The target was a DUF2528 family protein from Burkholderia, or possibly one domain of it: MKKIYELTYADGYRMKVEIDHSIMTDEQLHEINSFWGGAASRAARDGVLNAVLMMFCTTFMDACIEFMDPVAAFDKGDIEGWPPISGTHGIRVVDFEPFDFEPENVDVREVM

The starting binder was an antibody Fv: VH: EVQLQQSGAELVKPGASVKLSCKASGYTSTYPYIHWVKQRPGRGLEWIGRINLNSGSTKYNEKFKSKATLTVDKPSSTAYMQLSSLTSEDSAVYYCARTEFLGTTKLDYWGQGTTLTVSS VL: QAVVTQESALTTSPGETVTLTCRSSTGAVTGAHLANWVQEKPDHLFTGLIGGTSNRVPGVPARFSGSLIGNKAALTITGAQTEDEAIYFCALYSDGIFVFGGGTKLTVL

Predicted structure:
């Protein structure tokens, strides 16, 4: 019924989402996946659930850069092609790392 | 109840532009989409494009990208389609139809149609 | 761009079961295409029947059902009625756009 998935972008960014499979059915997952180009190949390669979750993670990361409150941005409909993510549509963000784009986190080294 | 009310019939000259409207009323979800569809006799239906009533985001059929421009007036929940450089090939009945995102990717409600006649 | 193909015309009788089909030039129709079925009755009266392959629009009679049969989307009318005489369009959804078929004229005699 409800399952929690940990999404990891490379080795750096992590978040957790809860999927209520009684609401977020395969048909609902296809609605999300098919909104974007390349849907058939993503579903064939990864399965429709993983295709959606993989796109969600990168979309959420982009929202963290663009918006002060990325969860609110999804819930207000500011993020095209995605439902609210507070659980009413079967997807709920449980936990996510803050996205920290500060100069202090840049390492500099000379090469050669 | 969701209703789509379209503007009245138009008679225009070749080379002109026209702006058709589709007013949505009743219950709508967070992501209401209005789709525009062209019907000519014996030619079936052609999907022109869609617009998000909340964000104004658009997607077009490649065939219509240089012909149609979709806009929205969010306070009135009215979608518009402007057709430019009109020719006799643009004479048709134009429909708006809606889908709601998630659980309703269905063209469920249709407007009554607007007849456009381009006459030389 | 995909071409969506339907039977041009079908004839049935009241009480019979009839199935309309919808195929894509690009390959098999799957759940990802979220097939839609729309009815056109005289005087340009359009009514959505089904989307997401099999989900009926609220208020549509239960005799209308949608499915995938082989590589095609299908609309089945179980126990056709005389008021079901109409043109039926399918539309396939992919990459955020719909492509309509040419429509099937259903005659109920």
């Amino acid at each position: 019924m409800k399952k929690i998935y940990e999404l990891t972008y490379a080795d750096g960014y992590r978040m957790k989402v809860e999927i209520d499979h009684s609401i977020m059915t395969d048909e609902q997952l296809h609605e999300i996946n098919s909104f974007w180009g390349g849907a058939a190949s993503r579903a064939a390669r990864d399965g429709v659930l993983n295709a959606v979750l993989m796109m969600f993670c990168t979309t959420f990361m982009d929202a963290c850069i663009e918006f002060m409150d990325p969860v609110a941005a999804f819930d207000k409909g500011d993020i095209e092609g995605w439902p609210p993510i507070s659980g009413t549509h079967g997807i709920r963000v449980v936990d996510f790392e803050p996205f920290d784009f500060e100069p202090e986190n840049v390492d500099v080294r000379e090469v050669m | 109840e969701v209703q789509l009310q379209q503007s009245g019939a138009e008679l225009v000259k070749p080379g002109a532009s026209v702006k058709l409207s589709c007013k949505a009323s009743g219950y709508t979800s967070t992501y209401p989409y209005i789709h525009w569809v062209k019907q000519r006799p014996g030619r079936g239906l052609e999907w022109i494009g869609r617009i998000n009533l909340n964000s104004g985001s658009t997607k077009y059929n490649e065939k219509f990208k240089s012909k149609a421009t979709l806009t929205v007036d969010k306070p009135s929940s009215t979608a518009y389609m402007q057709l430019s450089s009109l020719t006799s090939e643009d004479s048709a009945v134009y429909y708006c139809a809606r889908t709601e995102f998630l659980g309703t990717t269905k063209l469920d409600y249709w407007g009554q149609g607007t007849t456009l006649t381009v006459s030389s | 761009q995909a071409v969506v193909t339907q039977e041009s015309a079908l004839t049935t009788s009241p009480g019979e079961t009839v199935t309309l089909t919808c195929r894509s030039s690009t390959g098999a129709v799957t759940g990802a295409h979220l097939a839609n079925w729309v009815q056109e009755k005289p005087d340009h009266l359009f009514t959505g029947l089904i989307g997401g392959t099999s989900n009926r629009v609220p208020g549509v009679p239960a005799r209308f059902s949608g499915s995938l049969i082989g590589n095609k989307a299908a609309l089945t009318i179980t126990g056709a009625q005389t008021e079901d005489e109409a043109i039926y369009f399918c539309a396939l959804y992919s990459d955020g756009i719909f492509v309509f078929g040419g429509g099937t004229k259903l005659t109920v005699l």

The site comprised a helical stretch from E27 to F35, the adjoining W36–G38 loop, helical residues A39, A40, A43 and F74, and loop residues G77, E80–P84 and H89. Heavy CDR-H3 lay against E31, I32 and G81–P83, while CDR-H1 and CDR-H2 met F35 and E80. The light chain covered H30, S34 and the loop beyond. Antibody residues are labelled heavy or light and numbered sequentially along each chain; unlabelled residues belong to the target. Every structure and outcome here was computed, and nothing was measured. Each mutant was made from, and compared with, the best design so far, called the reference.

The first mutant was heavy R50Y + light A32Q. Heavy R50, in CDR-H2, had rested on F35, while light A32, in CDR-L1, had touched H30 and hydrogen-bonded through its backbone to S34. Computed binding went down. No reliable pose emerged, so the loss could not be traced to either mutation.

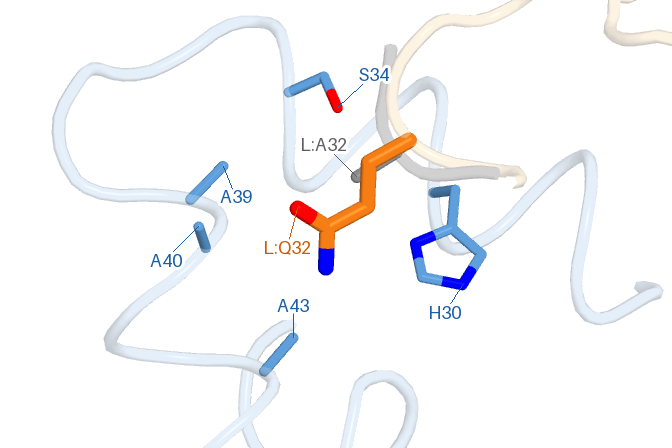
Light A32Q near H30, S34, A39, A40 and A43, with the old side chain in gray, the new one in orange and target residues in blue. Each close-up shows one of several predicted models, with close polar atoms joined by dashes; the text counts only contacts that most of the models share.

Heavy T105D replaced a CDR-H3 threonine that lay against E31 and hydrogen-bonded to it through both backbone and side chain. This lowered computed binding. The pose was uncertain, but a carboxylate placed beside E31 would probably have been repelled.

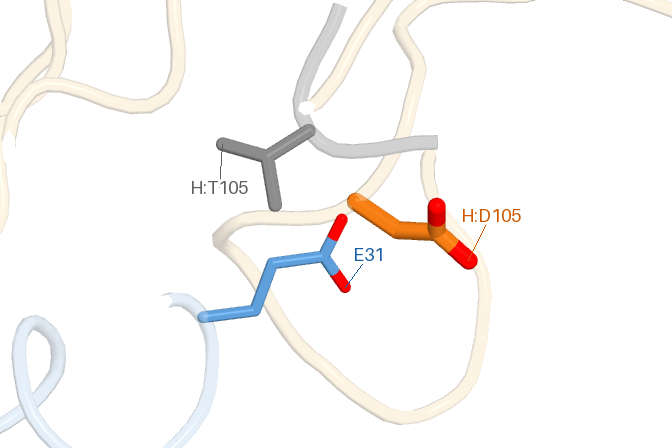
Heavy T105D beside E31.

Light A32V, made alone, enlarged the alanine that touched H30 and bonded to S34. Computed binding went up, and the mutant became the reference. The valine kept the backbone bond and packed against A40, although heavy Y31 lost its contacts with F74 and G77. A compact hydrophobic branch seemed to suit the small, nonpolar surface around A40.

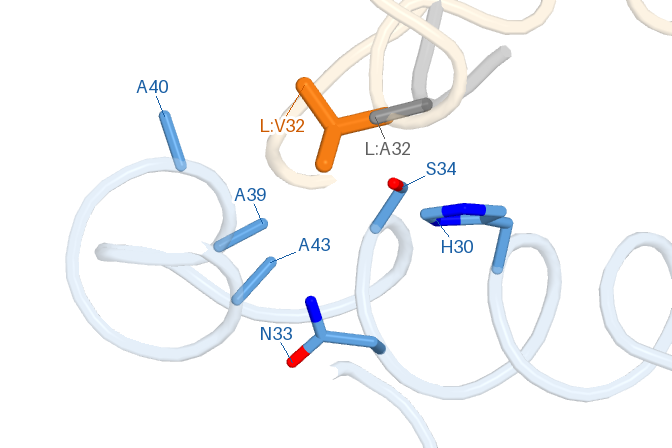
Light A32V among H30, N33, S34, A39, A40 and A43.

Heavy Y33A + light L34Y changed a CDR-H1 tyrosine that hydrogen-bonded to E80 and a CDR-L1 leucine that lay on H30 and E31. The result was a large drop in computed binding, with no dependable pose. Removal of the tyrosine or crowding of the helix by the new ring could have been responsible.

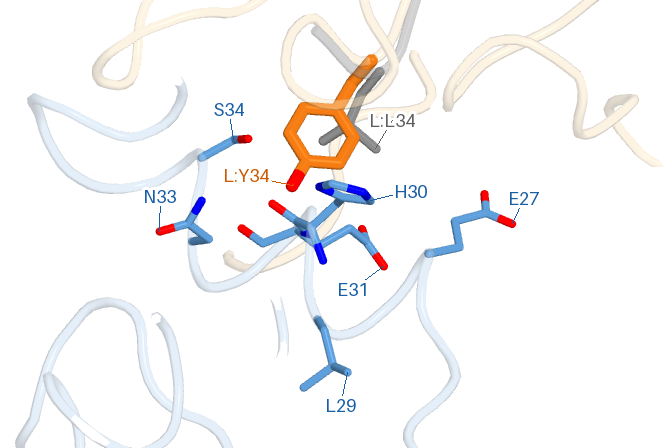
Light L34Y, overlaid on the reference pose, with E27, H30, E31 and S34.

Heavy L102D + light G96V altered CDR-H3 and CDR-L3. Heavy L102 had nestled among Q28, E31, I32, P83 and H89, with backbone bonds to Q28 and E31, and light G96 had bonded backbone to backbone with S34. Computed binding fell steeply. The aspartate sat close to the like charge of E31, and the valine touched W36 but lost the S34 bond. Heavy Y31 gained contacts, evidently too little to compensate. Repulsion and lost hydrophobic packing were likely causes, though the valine may have contributed.

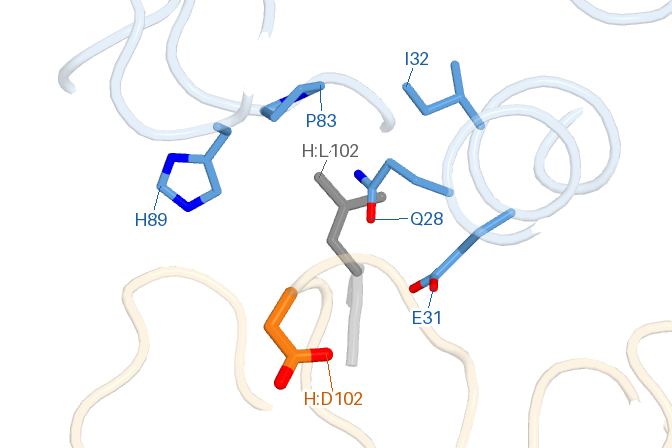
Heavy L102D with Q28, E31, I32, P83 and H89.

Light V32F put an aromatic ring in place of the valine that bonded to S34 and packed on A40. Computed binding went down sharply, and the complex could not be modelled with confidence. The space that accepted valine was probably too shallow for phenylalanine, a limit also compatible with the earlier glutamine mutant.

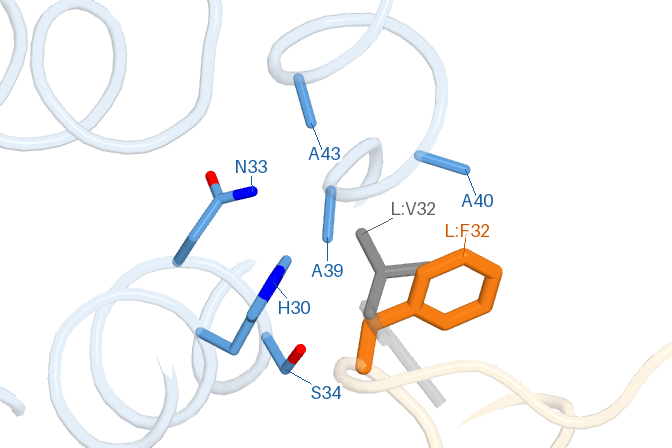
Light V32F near H30, S34, A39, A40 and A43.

In heavy S57K + light D95H, the CDR-H2 serine had touched E80. The CDR-L3 aspartate had bonded to S34 through its backbone, rested on G37 and hydrogen-bonded to the backbone of G38. Computed binding was much lower, and no trustworthy pose was found. Aspartate is well suited to accepting bonds from exposed backbone amides, so its removal may have outweighed any attraction between lysine and E80, but the mutations were not separated.

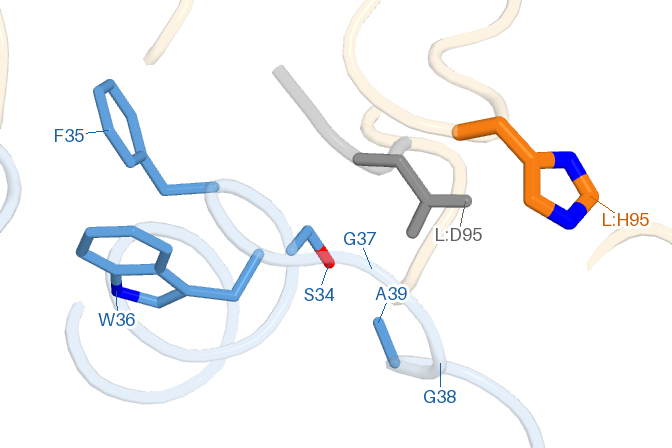
Light D95H, overlaid on the reference pose, beside target residues S34 to A39.

Heavy Y33W exchanged the tyrosine bonded to E80 for a larger aromatic residue. A decline in computed binding followed. The tryptophan packed against F35 and E80 without forming the hydrogen bond, and heavy L102 lost its packing on E31. Added ring surface apparently did not replace a well-placed hydroxyl.

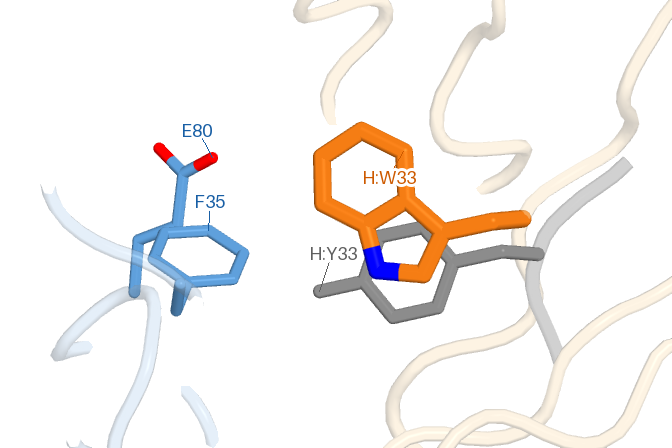
Heavy Y33W with F35 and E80.

Heavy L102I + light Y93L changed the leucine set among Q28, E31, I32, P83 and H89, together with a CDR-L3 tyrosine that lay on S34. Computed binding went down. Light L93 still touched S34, but the isoleucine retained only P83 and H89, and heavy T104 lost its contacts with E27 and E31. Branching nearer the backbone may have drawn CDR-H3 away from the helix, although the loss of the light-chain ring could also have mattered.

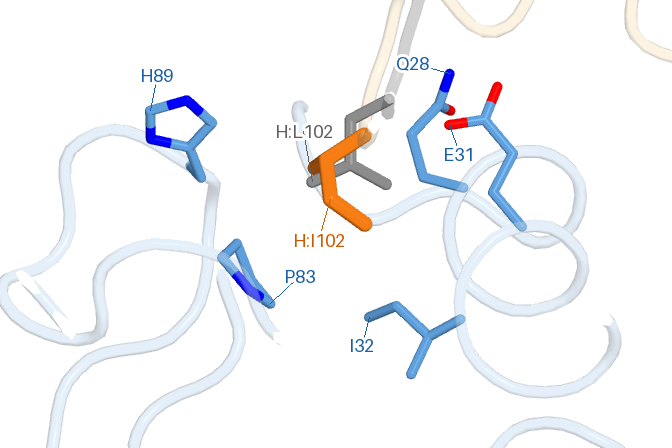
Heavy L102I with Q28, E31, I32, P83 and H89.

Heavy Y33I + light L34H again replaced the tyrosine bonded to E80 and the leucine covering H30 and E31. Computed binding dropped heavily. Without a credible pose, there were no new contacts to distinguish the two mutations.

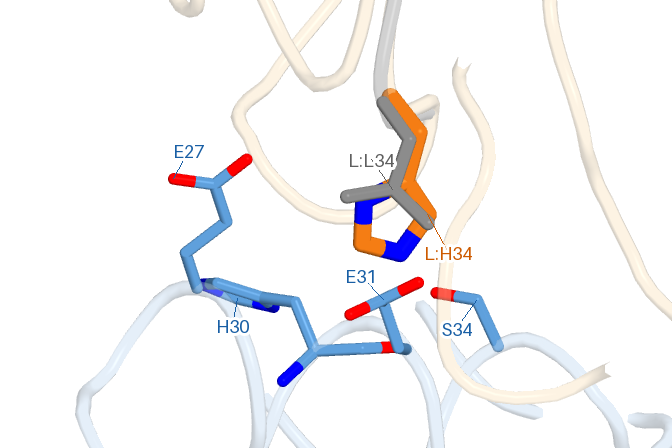
Light L34H, overlaid on the reference pose, with E27, H30, E31 and S34.

Heavy Y33I was then made alone, changing only the hydrogen-bond partner of E80. Here too computed binding went far down and the pose was unresolved. This mutation was therefore enough to explain the preceding result, leaving the effect of light L34H unknown. Alanine, isoleucine and tryptophan all lacked the hydroxyl, and the milder loss with tryptophan suggested that the ring also counted.

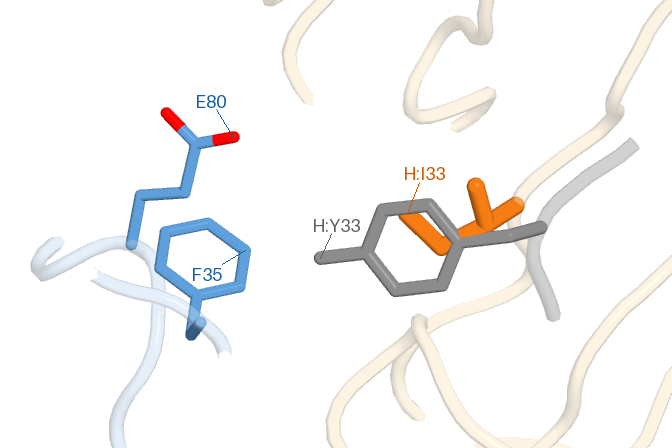
Heavy Y33I with F35 and E80.

Heavy T30Y + heavy S57N changed a CDR-H1 threonine with no consistent target contact and the serine that touched E80. Computed binding rose, and both mutations entered the reference. The tyrosine reached P84 and H89, while the asparagine stayed against E80. Heavy Y31 also gained a bond to the backbone of W82, and heavy Y33 packed on F35. Aromatic rings often pack well on proline and histidine, which offered a plausible explanation, but neither mutation was tested alone.

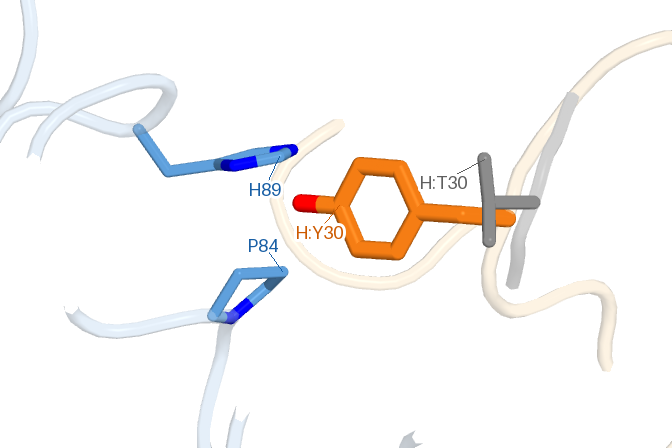
Heavy T30Y with P84 and H89.

Light G31L + light Y93F altered a CDR-L1 glycine that only grazed H30 and the tyrosine resting on S34. Computed binding went up, making this mutant the reference. The leucine packed on H30, and the phenylalanine touched F35 as well as S34. Each extended nonpolar contact along the helix, and either or both could have produced the gain.

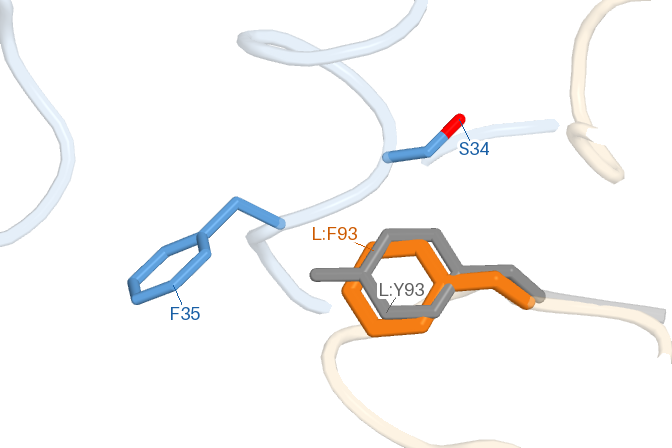
Light Y93F with S34 and F35.

Heavy T105L + light S94T replaced the threonine bonded to E31 and a CDR-L3 serine that brushed S34 and A39. Computed binding was essentially unchanged, and the reference was retained. The leucine kept the backbone bond and the packing on E31, while light T94 remained marginal. The hydroxyl of heavy T105 thus appeared dispensable, which supported charge as the reason for the earlier loss with aspartate.

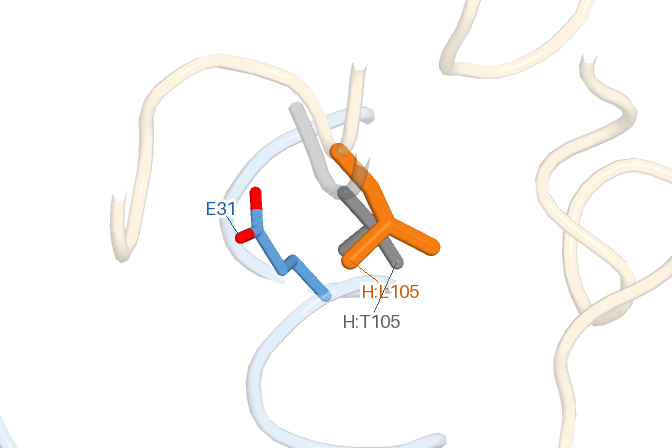
Heavy T105L beside E31.

Light L31D + light F93H substituted polar residues for the leucine on H30 and the phenylalanine on S34 and F35. Computed binding went down by a wide margin. The aspartate still touched H30, but the histidine reached only S34. Heavy R50 and light G96 also lost their contacts with F35, and heavy Y31 left P84. The pattern suggested that this face of the helix preferred nonpolar cover, without showing which mutation mattered more.

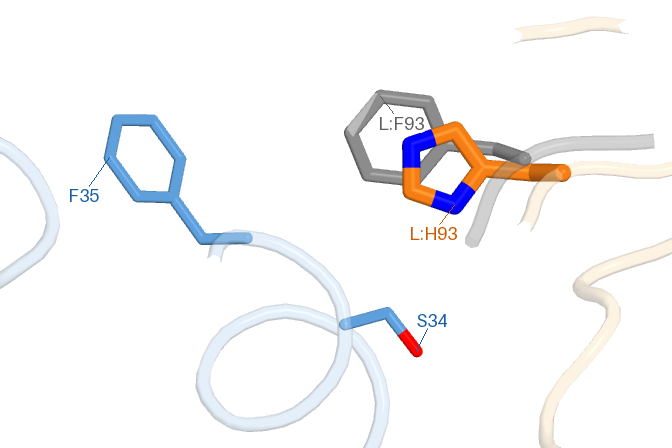
Light F93H with S34 and F35.

Heavy L102F + light F93Y enlarged the leucine lying against Q28, E31, I32 and P83, and restored tyrosine at the position touching S34 and F35. There was a large fall in computed binding. Heavy F102 reached M24 and H89 but lost its packing on E31 and its backbone bond to Q28, and light Y93 no longer touched F35. New bonds formed from heavy G103 to Q28 and from light N55 to E27. These mixed changes did not readily explain so large a loss, though the bulkier ring may have shifted CDR-H3.

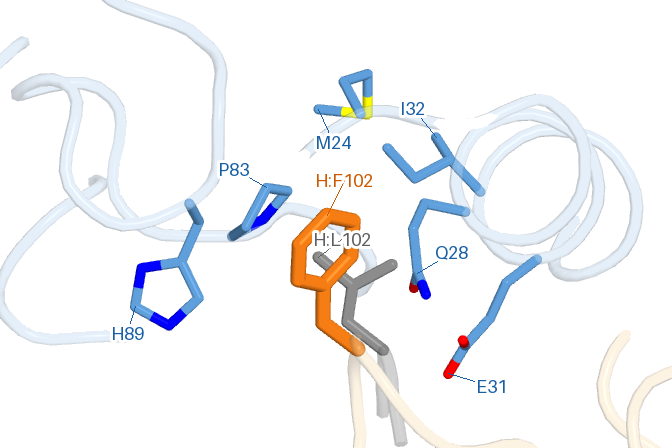
Heavy L102F with M24, Q28, E31, I32, P83 and H89.

Heavy G103K added a long, positive side chain to a CDR-H3 glycine whose backbone bonded to E31. Computed binding was greatly reduced. The lysine made no lasting target contact, the backbone bond disappeared, and light V32 and light F93 lost contact with A39 and F35, respectively. Despite the nearby acid, the loop probably depended on the small size or backbone freedom of glycine.

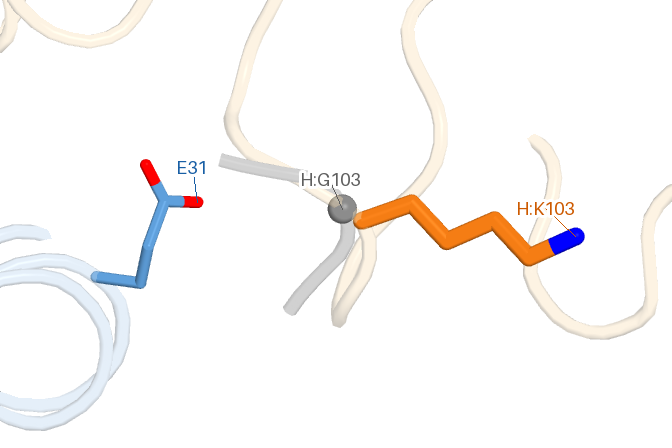
Heavy G103K beside E31.

The best design overall carried heavy T30Y + heavy S57N + light G31L + light A32V + light Y93F. Its computed binding was far above that of the starting antibody, and its interface was predicted with confidence. Its sequence was: VH: EVQLQQSGAELVKPGASVKLSCKASGYTSYYPYIHWVKQRPGRGLEWIGRINLNSGNTKYNEKFKSKATLTVDKPSSTAYMQLSSLTSEDSAVYYCARTEFLGTTKLDYWGQGTTLTVSS VL: QAVVTQESALTTSPGETVTLTCRSSTGAVTLVHLANWVQEKPDHLFTGLIGGTSNRVPGVPARFSGSLIGNKAALTITGAQTEDEAIYFCALFSDGIFVFGGGTKLTVL

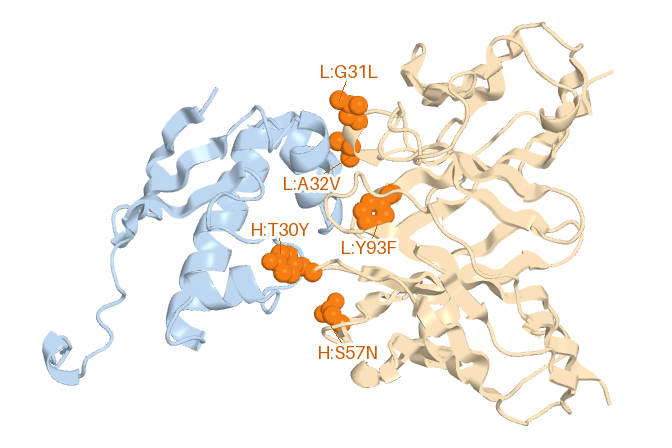
The final complex, with the target in pale blue, the antibody in pale orange and side chains differing from the start as orange spheres.

The predictions favored a binder that held E31 with the backbone of heavy residues 102–105, keeping glycine at heavy 103 and a neutral residue at heavy 105. Leucine remained the preferred residue at heavy 102, against I32 and P83, although its alternatives were tested only in pairs. E80 was best met by the hydroxyl of heavy Y33, supported by the small polar side chains of heavy N52, S55 and N57. Heavy Y30 accompanied a gain, but its contacts with P84 and H89 were not evident in the final model.

On the light chain, the predictions favored compact valine at position 32 against A39 and A40 and, less certainly, leucine at 31 on H30 and phenylalanine at 93 on F35. Light L34 covered H30 and E31, and light D95 and G96 bonded to the target backbone from S34 to A39; mutants that changed these residues fared poorly in computed binding, though always with a second mutation. The changes to avoid were negative charge beside E31, bulk at light 32, lysine at heavy 103 and loss of the tyrosine facing E80.